Edits to a minibinder against YhcF

The target was YhcF, a GntR-family DNA-binding transcriptional regulator from Actinomycetota.

Target sequence: MLISIDPAEETPLFEQIAASVRSGIMDGSISAGDRMPTAKVLCASLGVNRNTVLHAYQMLRDEGLLELRRGRGATITERAGTLARLSDAVRGLVDEARALGVSADTLARLIRESYPRDLADSPMAATVPVPAPGRVSRHTEGESR

Starting binder sequence: GIRIRRVAKNHWLLRDENSPRPFLLVPKGKSPEDFPIPKSFSPKITERVRRVILEDLEEDEEQ

All structures and binding outcomes here were computed predictions, not laboratory measurements.

1. F23→Y and E62→A changed a binder strand residue lying against target L2 and S4, and a loop residue with no lasting target contact. The variant scored above the start and became the running best. Y23 kept the same neighbours and A62 stayed free, so the contacts did not explain the gain.

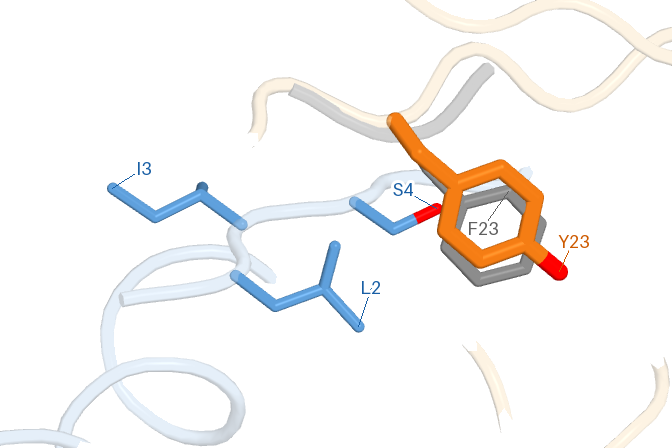
F23→Y beside target L2, I3 and S4, with the old side chain gray, the new one orange and target residues blue. In every panel, a dashed line is a polar contact in that particular model; only those that persist from model to model count as bonds in the text.

2. L54→R altered a helix position that did not steadily touch the target. It was predicted to bind far worse and was dropped. R54 also stayed off the target, but binder K28 lost a hydrogen bond to the backbone of target G28. Replacing leucine with a charge may have disturbed the binder's own packing.

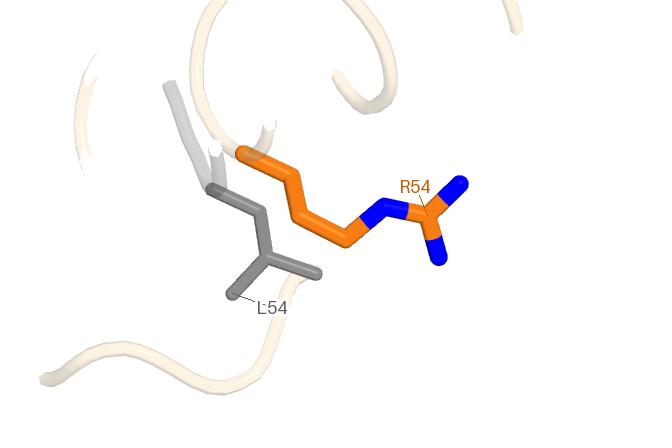
L54→R, with no target residue near enough to draw.

3. Y23→N replaced the ring against target L2 and S4, while V26→L enlarged a residue that touched target M1 and paired with its backbone. The calculation strongly disfavored the pair, and the running best stood. No reliable binding arrangement emerged. Both new residues suit strands less well, which may have loosened the backbone pairing.

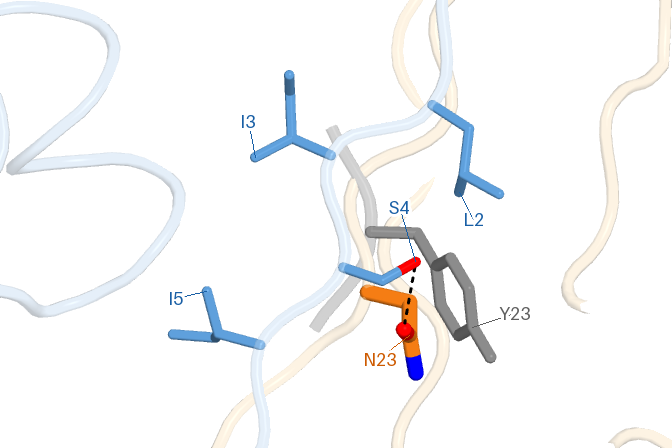
Y23→N beside target L2, I3, S4 and I5.

4. L13→A shortened a strand residue resting on target S45. This was predicted to improve binding and was carried forward. A13 still met S45, binder L24 reached target V41, and binder R5 and K28 gained hydrogen bonds to the backbones of target A44 and S29, respectively. Binder P22 lost its backbone bond to target S4. The smaller side chain probably let the sheet settle closer to the target helix.

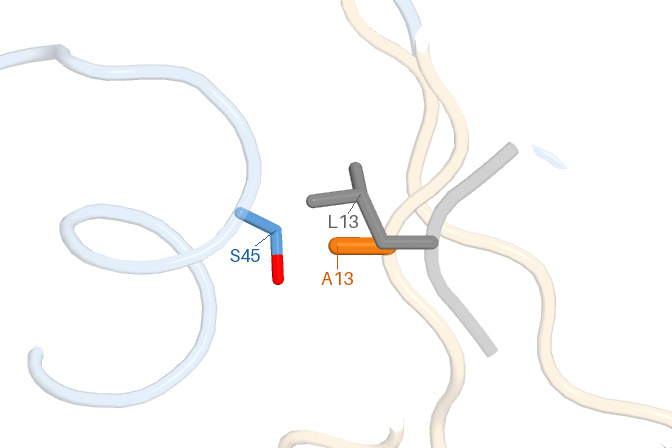
L13→A beside target S45.

5. L25→R put a charge on a strand residue that only grazed target M1 and L2. It scored far below the running best and was discarded. The binder could not be placed with confidence. A long, charged side chain may fit poorly beside these hydrophobic target residues.

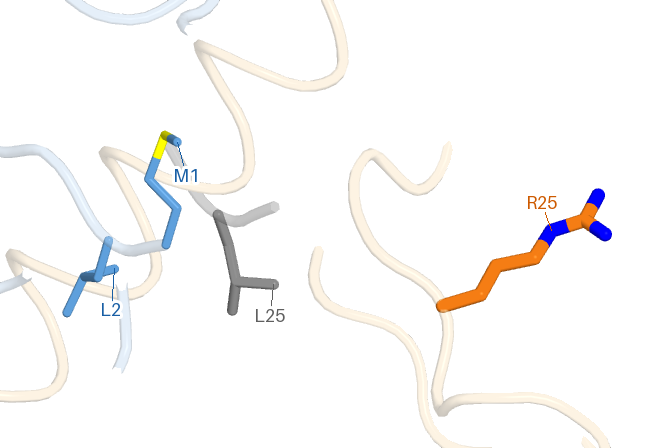
L25→R laid onto the earlier design's pose, beside target M1 and L2.

6. A13→L, R15→I and L25→V came together. A13 had rested on target S45, R15 had brushed target S45 and L46, and L25 had grazed target M1 and L2. The variant was expected to be a much weaker binder and was not kept. L13 and V25 retained those contacts, while I15 had no steady partner. Binder R21 traded its hydrogen bond to target S4 for a salt bridge with target D6. The links from binder R5 to target A44 and binder L24 to target V41 vanished, suggesting that leucine undid trial 4's closer fit, though the other edits may have contributed.

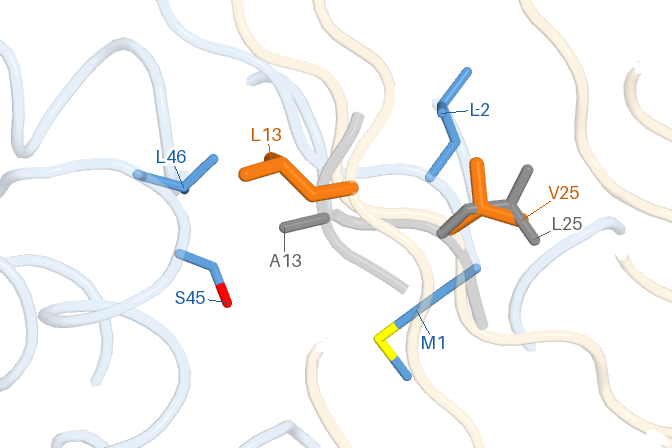
A13→L and L25→V with target M1, L2, S45 and L46.

7. P20→I changed a loop residue in faint contact with target D6 and P7. It scored about level with the running best, which stayed. I20 lay against target P7 and A8, but this extra contact apparently offered little net benefit.

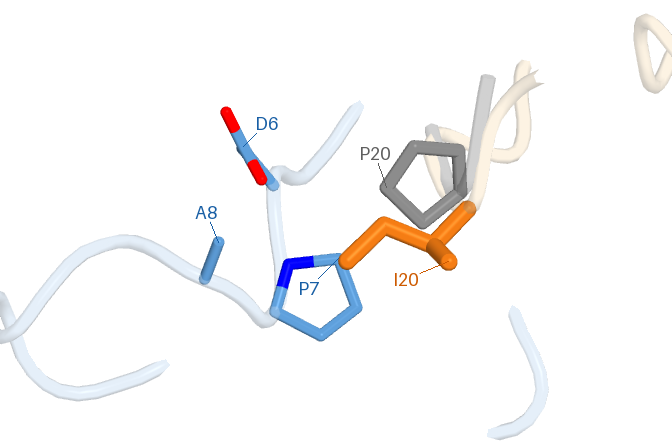
P20→I beside target D6, P7 and A8.

8. K28→T replaced a loop lysine that hydrogen-bonded to target S31 and the backbones of target G28 and S29, and formed a salt bridge with target D34. The edit was predicted to impair binding greatly and was dropped. T28 only skimmed target M1, S29 and D34. Threonine presumably lacked the reach and charge for that polar network, and new packing by binder L25 and P36 did not compensate.

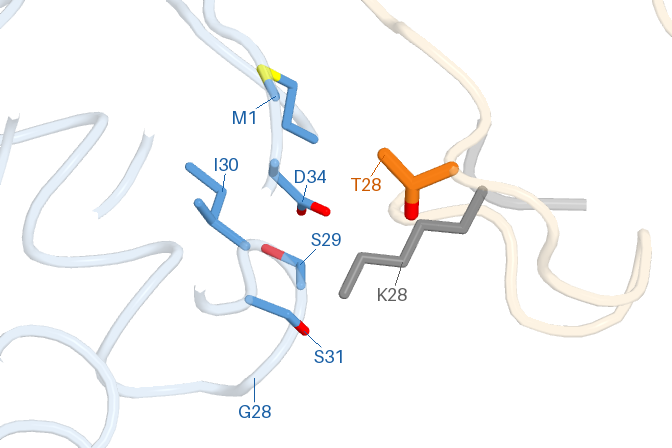
K28→T among target M1, G28, S29, S31 and D34.

9. I2→V changed a strand residue with no steady target partner, and P36→E replaced a loop proline lying on target M1. The pair scored far below the running best and was set aside. V2 remained off the target, while E36 sat near target D27, making repulsion between the acids a likely cause.

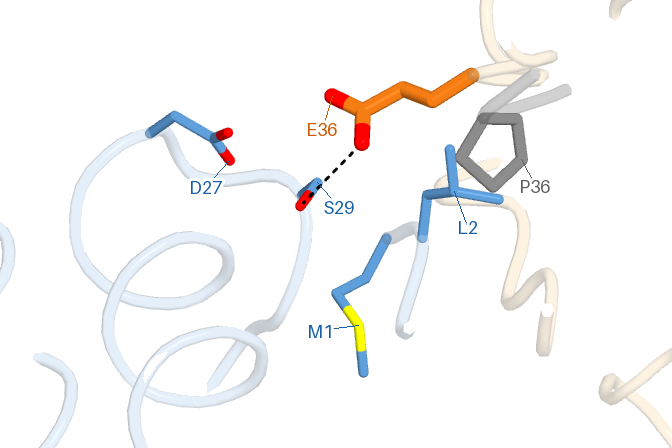
P36→E near target M1, L2, D27 and S29.

10. R21→E reversed the charge of a loop residue that hydrogen-bonded to target S4 and leaned on target D6. The variant was predicted to bind far worse and was rejected. E21 still touched D6, but the bond to S4 was gone and the binder shifted, probably because like charges now faced each other.

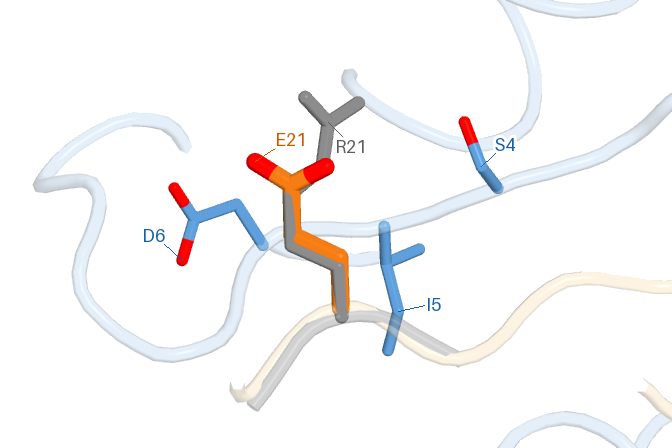
R21→E beside target S4, I5 and D6.

11. R15→I and P36→E removed an arginine brushing target S45 and L46 and the proline on target M1. The calculation strongly disfavored them, and neither was kept. I15 made no lasting contact, binder L25 settled against target L2, and binder R21 lost its bond to target S4. E36 touched target L2 and hydrogen-bonded to target S29, yet again lay near target D27. Repulsion may have outweighed the additions, although neither edit was tested alone.

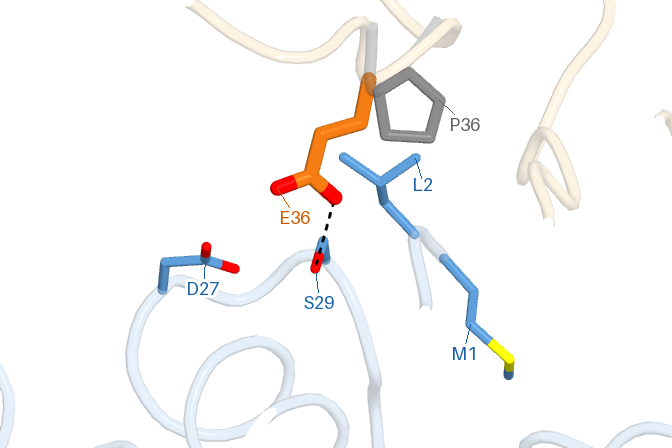
P36→E with target M1, L2, D27 and S29.

12. V7→I enlarged a strand residue lightly touching target V41 and S45, and R21→E replaced the arginine at target S4 and D6. This variant was expected to be a far weaker binder, leaving the running best unchanged. Its placement on the target was uncertain. Given trial 10, the charge reversal could have sufficed, so the effect of I7 remained unknown.

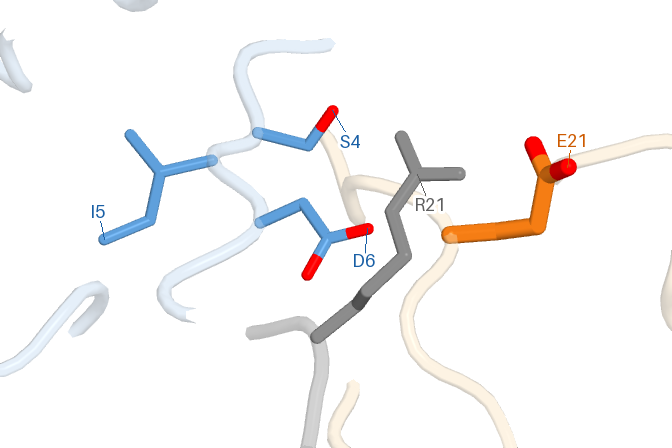
R21→E laid onto the earlier design's pose, near target S4, I5 and D6.

13. R5→L, Y23→L and L25→P changed strand residues that had, respectively, bonded to the backbone of target A44, covered target L2 and S4, and grazed target M1 and L2. The set scored far below the running best and was discarded. No dependable complex was predicted. Proline lacks a backbone NH and may have broken the pairing strand, though losing the ring or the arginine could also have mattered.

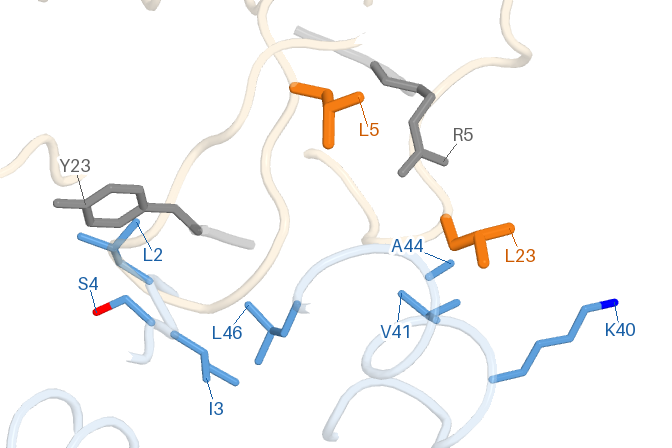
Y23→L and R5→L laid onto the earlier design's pose, with target residues including L2, S4, V41 and A44.

14. A13→N and R21→K changed the alanine on target S45 and the arginine at target S4 and D6. The pair was predicted to bind worse and was not retained. N13 hydrogen-bonded to S45 and K21 formed a salt bridge with D6. However, binder R5 lost its bond to target A44, and binder H11 and L24 left target V41. As in trial 6, a larger residue at 13 may have held the sheet off the helix.

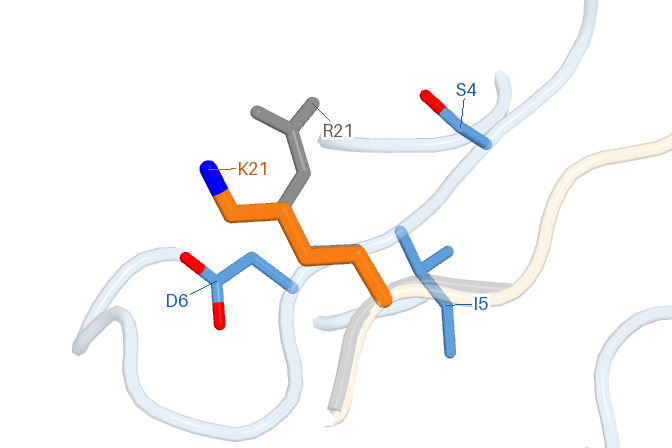
R21→K beside target S4, I5 and D6.

15. H11→V replaced a strand histidine lying against target P37 and V41. Predicted binding was about unchanged, and the running best kept histidine. V11 touched only V41, which binder L24 no longer reached. Those lost contacts were apparently dispensable here.

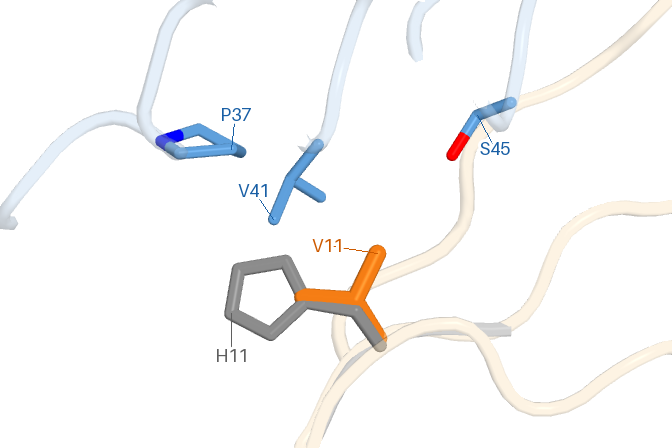
H11→V near target P37, V41 and S45.

16. K9→R, L25→A and I45→D were combined. K9, in a loop, and I45, in the helix, had no steady target contacts, while L25 grazed target M1 and L2. The variant scored above the running best and replaced it. R9 and D45 stayed off the target, and A25 still only grazed it. Binder R21 lost its bond to target S4, and binder K28 lost its bond to target G28 and its packing against target S29. The contacts did not explain the gain, and no single edit could be credited.

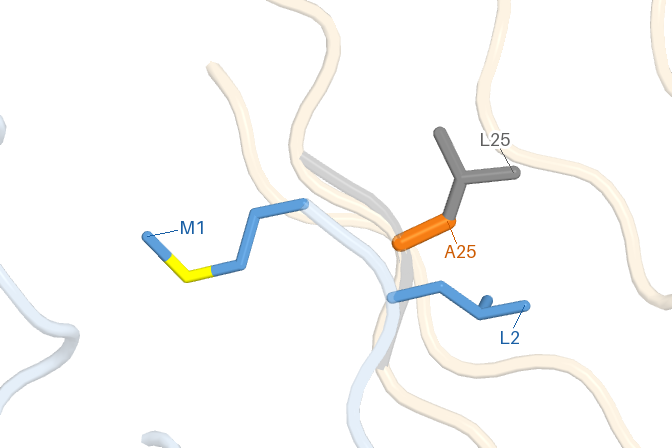
L25→A beside target M1 and L2.

The overall best design came from trial 16 and was predicted to bind far better than the start, with a confidently modelled interface. It carried K9→R, L13→A, F23→Y, L25→A, I45→D and E62→A.

Final binder sequence: GIRIRRVARNHWALRDENSPRPYLAVPKGKSPEDFPIPKSFSPKDTERVRRVILEDLEEDEAQ

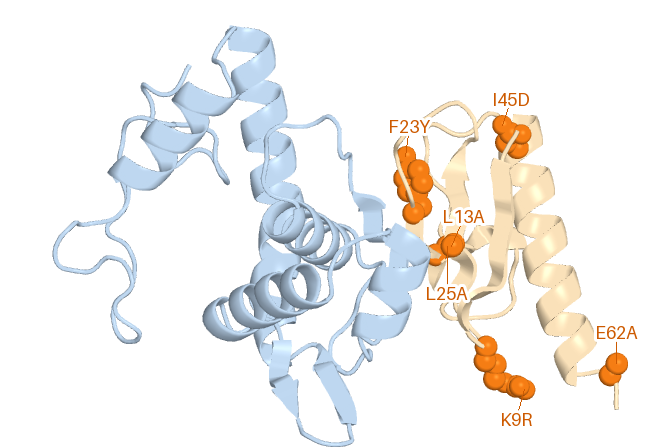
The whole final complex, with the target pale blue, the binder pale orange and side chains that differ from the start as orange spheres.

The predictions favored a binder strand paired with the target's N-terminal strand, with the backbones of binder L24 and V26 bonded to target I3 and M1. Hydrophobic contacts surrounded this pairing: binder L24 met target P37, V41 and L42, an aromatic residue at binder 23 covered target L2 and S4, and binder P22, P36 and P38 lay on target I5 and L46, M1, and L2, respectively.

Facing the target helix, the calculation preferred a small alanine at binder 13, with binder R5 reaching the backbone of target A44. It also favored long, positive side chains near the target's acidic loop residues: binder R21 at target D6, and binder K28 at target D34, S29 and S31. Binder positions 11 and 20 tolerated valine and isoleucine, respectively.

Disfavored binder edits were glutamate at 21, threonine at 28 and arginine at 25 or 54. Glutamate at 36, proline at 25 and non-aromatic residues at 23 also appeared only in disfavored variants, though always alongside other edits.